A lone phenylalanine sits among the small hydrophobic residues and charged side chains of a helical site on ribosomal protein bS20 from Anaplasma marginale. The binder modelled against this site is a nanobody. All structures and changes in binding described here come from computer prediction, with no laboratory measurement.

Target sequence: MPNHSSAKKMVRVIKERTFSNRVRKSRVRNSVKKFLAVLESKGHLEDAVTAFRAAESNIHKCVNKGVMHRNTAARKVKSLAAKLKAFDLSLQGTST

Starting nanobody: EVQLVESGGGLVQAGGSLRLSCVASGITSSGFLIAWYRQPPGNERDWVATIFRLVSDYADSVKGRFTVSRDNAKNTLYLQMNSLEPEDTATYYCWDYFGIIWGQGTLVTVSS

Backbone model:
Amino acid sequence: MPNHSSAKKMVRVIKERTFSNRVRKSRVRNSVKKFLAVLESKGHLEDAVTAFRAAESNIHKCVNKGVMHRNTAARKVKSLAAKLKAFDLSLQGTST
Amino acid sequence: EVQLVESGGGLVQAGGSLRLSCVASGITSSGFLIAWYRQPPGNERDWVATIFRLVSDYADSVKGRFTVSRDNAKNTLYLQMNSLEPEDTATYYCWDYFGIIWGQGTLVTVSS
Repeated sequence: MPNHSSAKKMVRVIKERTFSNRVRKSRVRNSVKKFLAVLESKGHLEDAVTAFRAAESNIHKCVNKGVMHRNTAARKVKSLAAKLKAFDLSLQGTST
Repeated sequence: EVQLVESGGGLVQAGGSLRLSCVASGITSSGFLIAWYRQPPGNERDWVATIFRLVSDYADSVKGRFTVSRDNAKNTLYLQMNSLEPEDTATYYCWDYFGIIWGQGTLVTVSS
């Protein structure tokens, strides 16, 4: 335990920031999960694009709040975009 | 590698229209996923629209006024902006999701 007022204040600030970061990360995780569920259910491309956008929005909020580095976020969004592209191709080629 | 060049910005009066262009070099496939963002003076970049193939999605603040489209033969995305408001004043950027690249931006100024 910190023994000084300024050190004690710093521990509290870190805990508050950690909790907020967890909420932002959870929103990212949940919106990515929804996006993947749309892909798995073979939903319409419009629905997949909308869900992708929601996940991207949450990822960008993490960058804006310093929770995620912009390069990490860009790679994550690129991975989701690749899944969206693969889904679109599977819709075009799957007609059995 | 994709390179993006925005153009078509300028000064326009409120209620007017402007069409922005984003020319992409490099990857030319129809699977290209691109967005428009804007940065108002002194503020963070805001999402405006995203397009994948013929499917597009828009920020609520621009729905019904802005239309994104693409011309794959020219490797060009367009942002048609109608009924412009002073709040639309910003530098507009296109963004390539696969290339992790921002364009240089094109300034749009909407005067009252």

Residues are numbered sequentially along each chain, without an antibody numbering scheme. Both proteins have a T50, an F52 and an R53, so these need careful reading. Every substitution is in the binder, and each mutant is made from, and compared with, the best design so far.

## L33M and T50R

Together, L33M in CDR1 and T50R in CDR2 are expected to hurt badly. Binder L33 originally rests against target F52 and A81, and binder T50 against target R53. The mutant cannot be placed reliably. An arginine facing another arginine could repel it, but the methionine may share the blame.

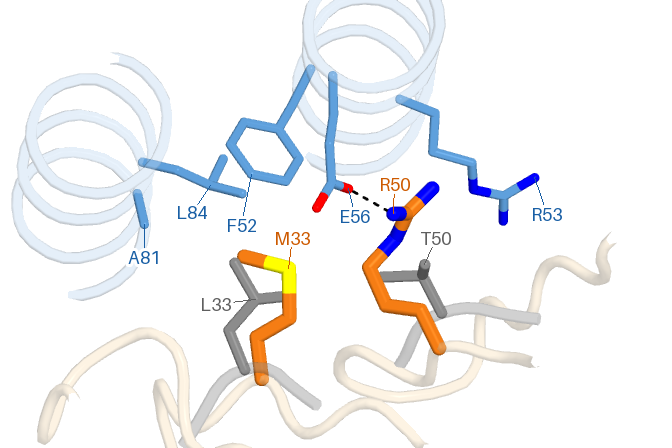
L33M and T50R near target F52, R53, E56, A81 and L84, with old side chains gray, new ones orange and target residues blue. Each close-up shows one of several predicted models, with close polar atoms joined by dashes; only those that persist from model to model count as bonds in the text.

## R53Y and I100M

Pairing R53Y in CDR2 with I100M in CDR3 should make little difference. Binder R53 forms a salt bridge with target D88; tyrosine replaces it with hydrogen bonds to D88 and Q92 and also leans on target L45, perhaps a fair exchange. Methionine keeps the isoleucine's contact with target K78 but loses A74. Neither substitution is kept.

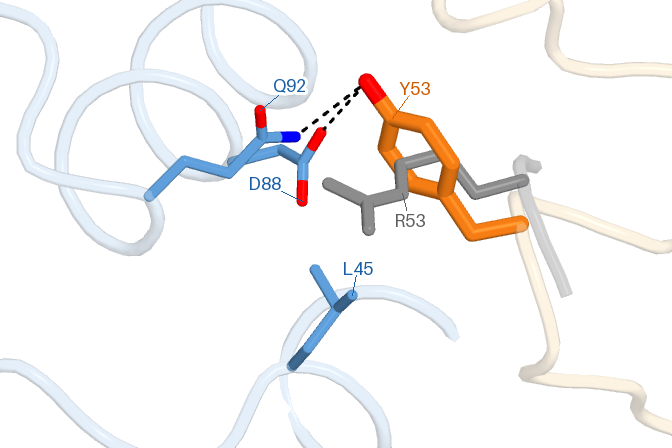
R53Y beside target L45, D88 and Q92.

## V55G and F98T

V55G in CDR2, combined with F98T in CDR3, is expected to hurt severely. Binder V55 covers target L45, E46 and V49, while F98 lies along target K78, A81, A82 and K85, with a backbone hydrogen bond to K78. Both substitutions strip away nonpolar surface, which may be why no convincing complex emerges.

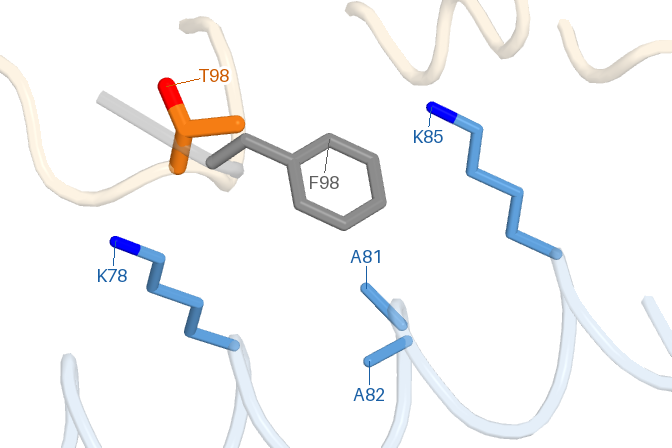
F98T near target K78, A81, A82 and K85, with the mutant laid onto the earlier design's pose.

## Y97K

On its own, Y97K in CDR3 is expected to hurt a great deal. The tyrosine packs against target F52, E56 and V77 and hydrogen-bonds to E56. Lysine might seem a good partner for that glutamate, yet the model finds no dependable pose. A flexible, charged chain is probably a poor replacement for a ring that serves both nonpolar and polar neighbours.

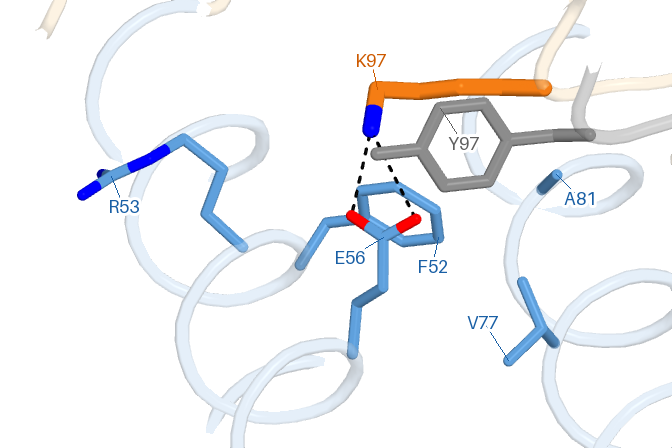
Y97K among target F52, R53, E56, V77 and A81.

## S29T

The CDR1 substitution S29T leaves predicted binding about where it was. Serine only grazes target K85, and threonine makes no lasting contact, so this position seems peripheral. Serine stays.

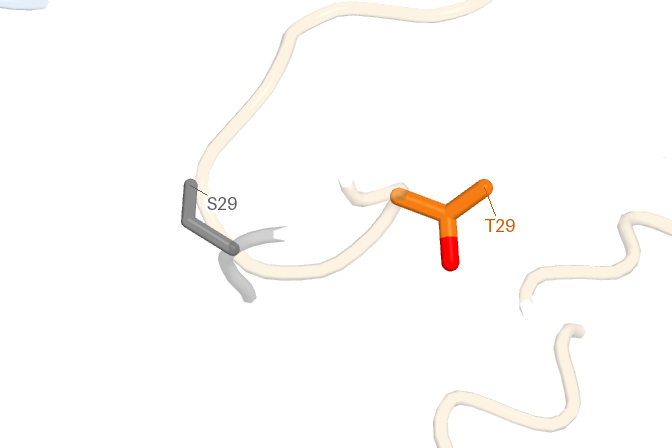
S29T, with the old binder laid onto the new pose and no target residue close enough to draw.

## V55Q

V55Q is expected to hurt. The valine sits against target L45, E46 and V49, and with glutamine the binder's placement becomes uncertain. A longer, polar side chain probably suits this mostly hydrophobic spot less well, in keeping with the earlier loss in the mutant carrying glycine here.

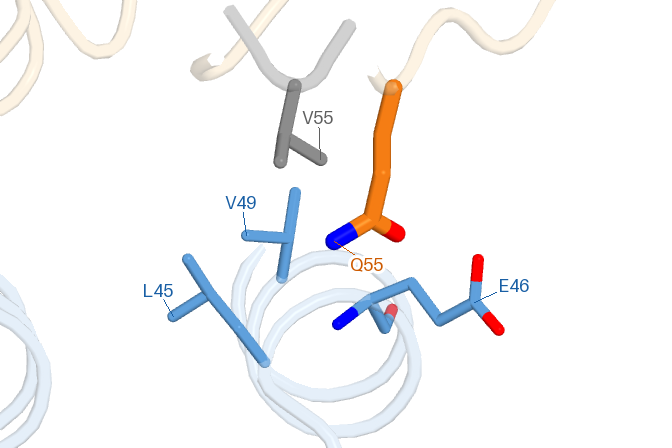
V55Q next to target L45, E46 and V49.

## L33D and Y97L

The combination of L33D and Y97L is expected to hurt heavily. Both original side chains touch target F52, and the mutant has no trustworthy pose. Aspartate would bring a charge to a nonpolar patch, while leucine cannot make the tyrosine's hydrogen bond to target E56. Either could account for the loss.

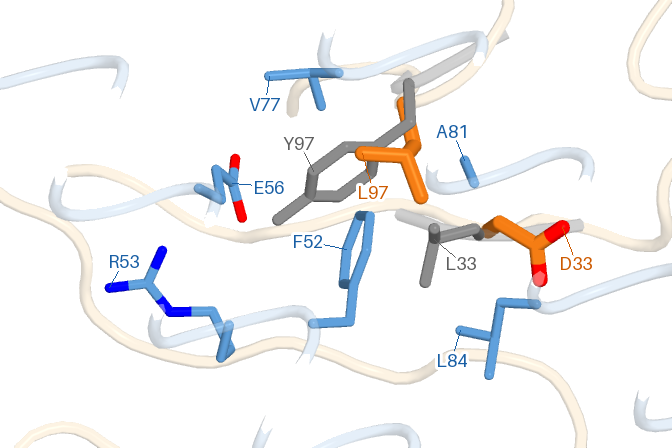
Y97L and L33D near target F52, R53, E56, V77, A81 and L84, with the mutant laid onto the earlier design's pose.

## R53T

With R53T, the substitution is expected to hurt. The salt bridge to target D88 is no longer possible, and the complex is not modelled with confidence. Since tyrosine was tolerated here alongside I100M, the likely requirement is a polar group with enough reach, whether charged or not.

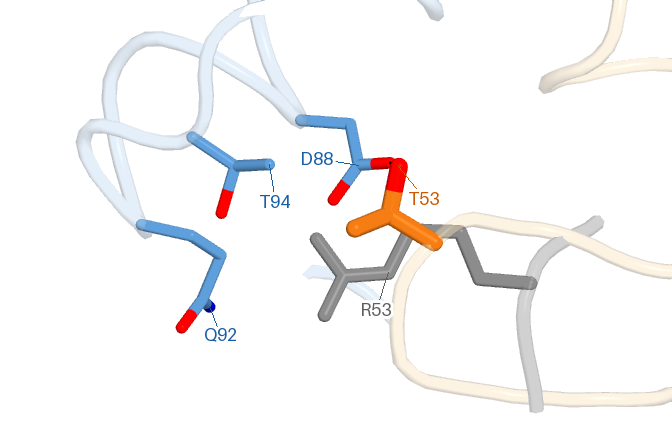
R53T with target D88, Q92 and T94.

## S29G and F98W

Little change is expected from S29G together with F98W. Glycine gives up the serine's marginal contact with target K85. Tryptophan still covers target A81, A82 and K85, though the packing and backbone hydrogen bond to K78 disappear. There seems to be room for a larger ring but no reward, and the starting design remains the best so far.

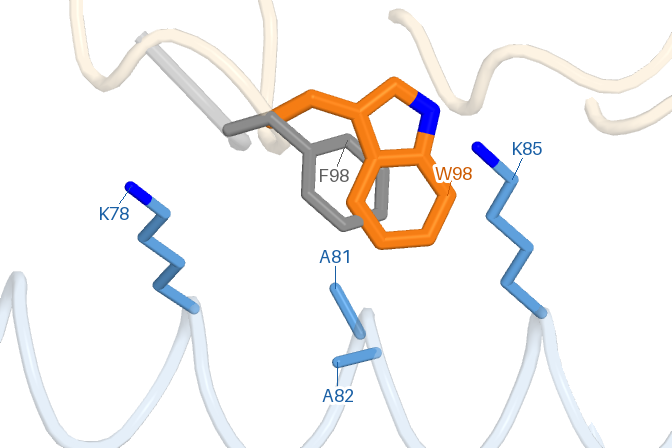
F98W against target K78, A81, A82 and K85.

## I100Q

I100Q is expected to help, and this mutant becomes the best design so far. Isoleucine touches target A74 and K78, whereas glutamine touches only K78; elsewhere, binder D57 now packs against target R53. A polar amide may be more comfortable beside a lysine than a purely hydrophobic group is, but the contacts do not really explain the gain.

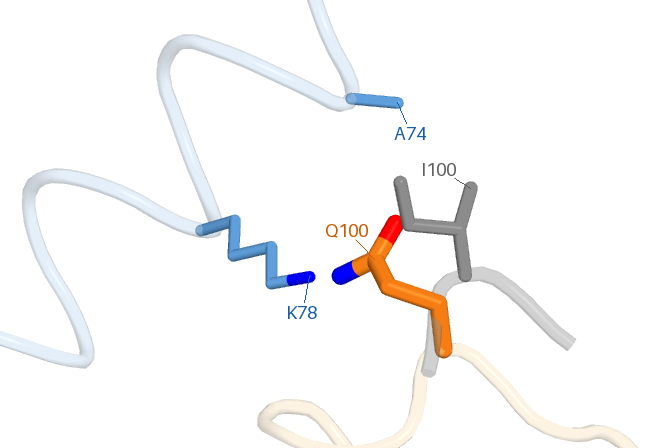
I100Q beside target A74 and K78.

## F98L

Made on the Q100 background, F98L is predicted to be roughly neutral. Phenylalanine here contacts target A81, A82 and K85, and leucine contacts the same residues. An aromatic ring therefore appears unnecessary for covering these alanines and the lysine's hydrocarbon stem. The substitution is not adopted at this step.

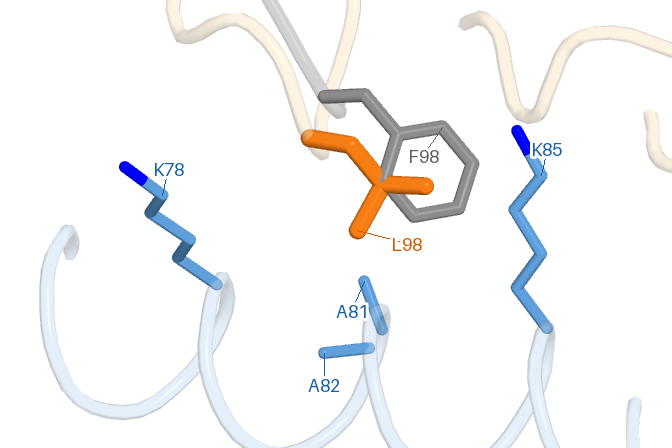
F98L with target K78, A81, A82 and K85.

## R53K and D57F

The CDR2 pair R53K and D57F is expected to hurt. Lysine preserves the salt bridge to target D88 but loses the contact that arginine makes with target L45 in this background. Phenylalanine spreads over target V49, T50 and R53, where aspartate met only R53. Losing an acid beside that arginine could be costly, as could the shorter lysine; this mutant cannot separate them.

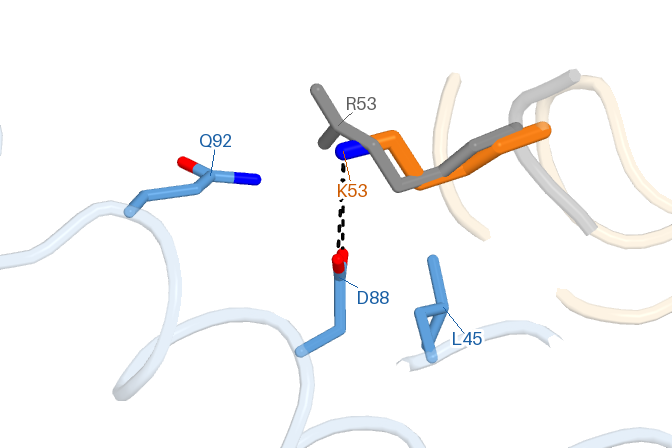
R53K near target L45, D88 and Q92.

## T50R and F98I

Introduced together, T50R and F98I are expected to hurt. The new arginine forms a salt bridge with target E56, but also brings its positive charge close to target R53. Isoleucine keeps target A81 and A82 and loses K85. Other contacts shift: binder F32 gains target L84 and D88, binder R53 gains Q92, and binder L33 leaves A81. Charge repulsion would fit both mutants containing T50R, although neither tests it alone.

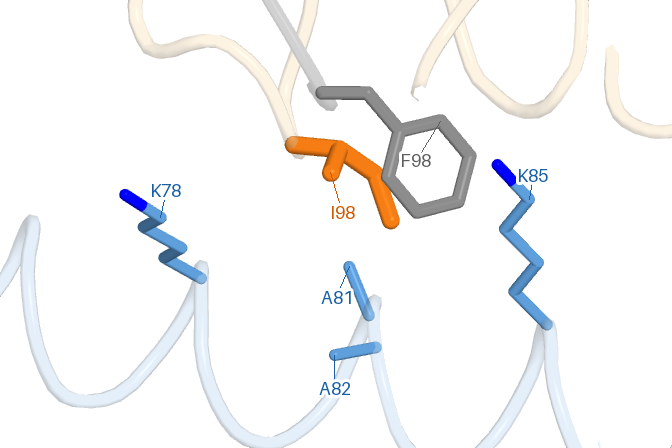
F98I alongside target K78, A81, A82 and K85.

## T50V and R53V

Placing valines at both positions, T50V and R53V, is expected to hurt markedly. Binder T50 had touched target R53, and binder R53 had reached target L45 and D88; now no reliable pose is found. Like threonine, valine at 53 is presumably too short to engage D88, and it has no polar group. The share due to T50V is unknown.

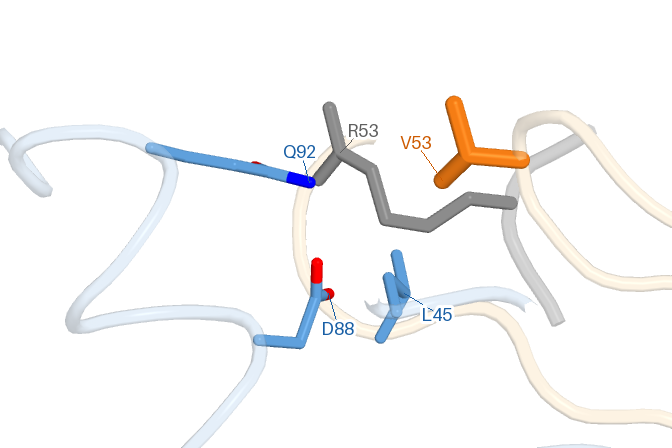
R53V near target L45, D88 and Q92.

## F52L and F98L

The double substitution F52L and F98L is expected to help, giving a new best design so far. Leucine at binder position 52 retains target V49, L84 and D88 while releasing L45, and binder R53 picks up target Q92. L98 keeps target A81, A82 and K85. Because F98L alone was neutral, F52L probably drives the gain, though the two could cooperate. The smaller side chain may settle more easily between target V49 and L84.

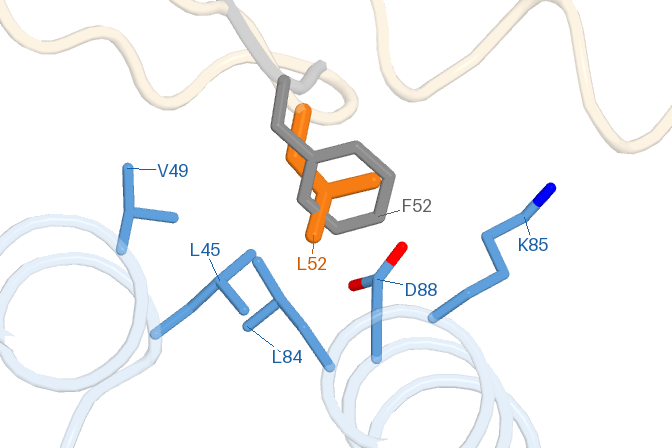
F52L among target L45, V49, L84, K85 and D88.

## D57L

No real change is expected from D57L. In the current design the aspartate only brushes target V49, T50 and R53, and leucine packs against all of them. The added packing may simply offset the loss of a negative charge near target R53. Aspartate is retained.

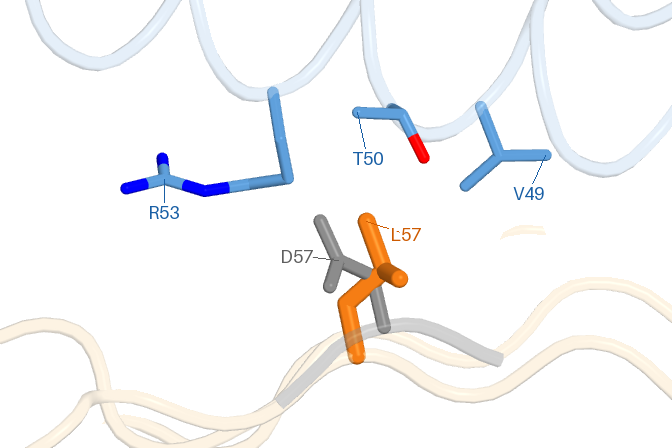
D57L facing target V49, T50 and R53.

## L52W

L52W is expected to hurt sharply. Leucine contacts target V49, L84 and D88; tryptophan keeps V49 and D88, adds L45 and K85, and even hydrogen-bonds to D88. However, it loses target L84, as does binder L33. The bulky ring probably holds the binder off this hydrophobic patch, consistent with leucine also faring better than phenylalanine.

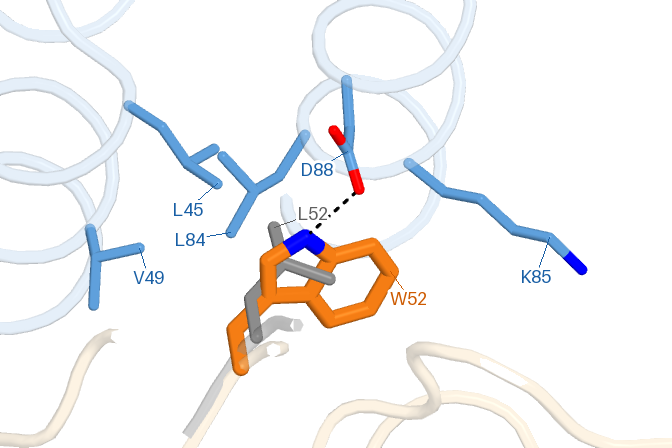
L52W with target L45, V49, L84, K85 and D88.

## F32E and I34M

In CDR1, F32E with I34M is expected to help, and both are carried forward. Phenylalanine scarcely reaches target K85, whereas glutamate packs against it and forms a salt bridge. Position 34 has no steady contact with the target before or after. The new charge pair is the natural explanation, but an indirect contribution from methionine cannot be excluded.

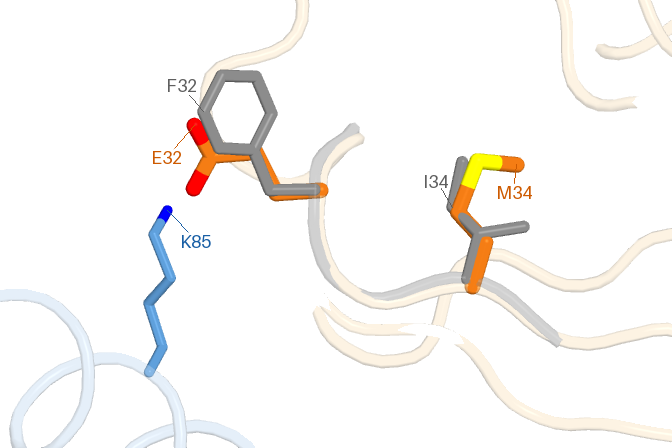
F32E and I34M, with target K85.

## The resulting design

That last mutant is the best overall, carrying F32E, I34M, F52L, F98L and I100Q. Its interface is modelled with confidence, and it is predicted to bind far better than the starting nanobody.

Final nanobody: EVQLVESGGGLVQAGGSLRLSCVASGITSSGELMAWYRQPPGNERDWVATILRLVSDYADSVKGRFTVSRDNAKNTLYLQMNSLEPEDTATYYCWDYLGQIWGQGTLVTVSS

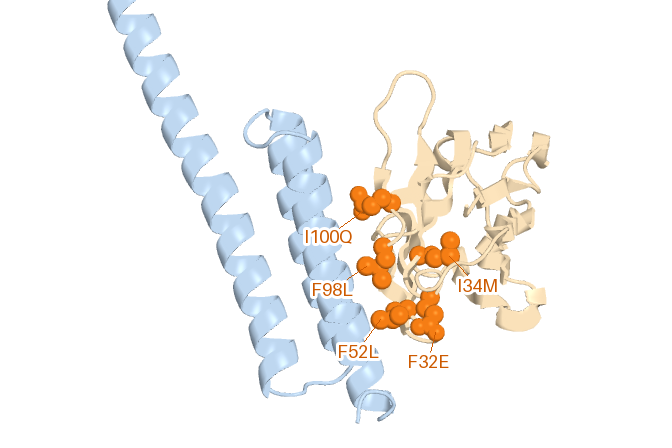
The final complex, with the target pale blue, the binder pale orange and side chains that differ from the start as orange spheres.

## What this target wants

The predictions favor moderately sized hydrophobic side chains across the nonpolar face of the helices: binder L33 on target A81 and L84, L52 between target V49 and L84, and V55 on target L45 and V49. Position 98, over target A81, A82 and K85, accepts leucine or an aromatic ring. Binder Y97 appears central, packing on target F52 and V77 while hydrogen-bonding to E56.

Around this core, the predictions favor polar partners: a long side chain such as arginine at binder position 53 for target D88, glutamine at 100 beside target K78, and probably glutamate at 32 for target K85. The framework contributes too, though it was never varied, with binder Y37 hydrogen-bonded to target E56, E44 to target N64, and W47 resting on target R53. Binder position 29 seems to matter little, and 57 takes aspartate or leucine.

The predictions disfavor tryptophan at binder position 52, short side chains at 53, glutamine at 55 and lysine at 97. From paired substitutions only, they also caution against an acid at 33 and an arginine at 50 facing target R53. Extra contacts or an extra hydrogen bond are not enough in these models; the size and charge of each side chain have to suit the surface it meets.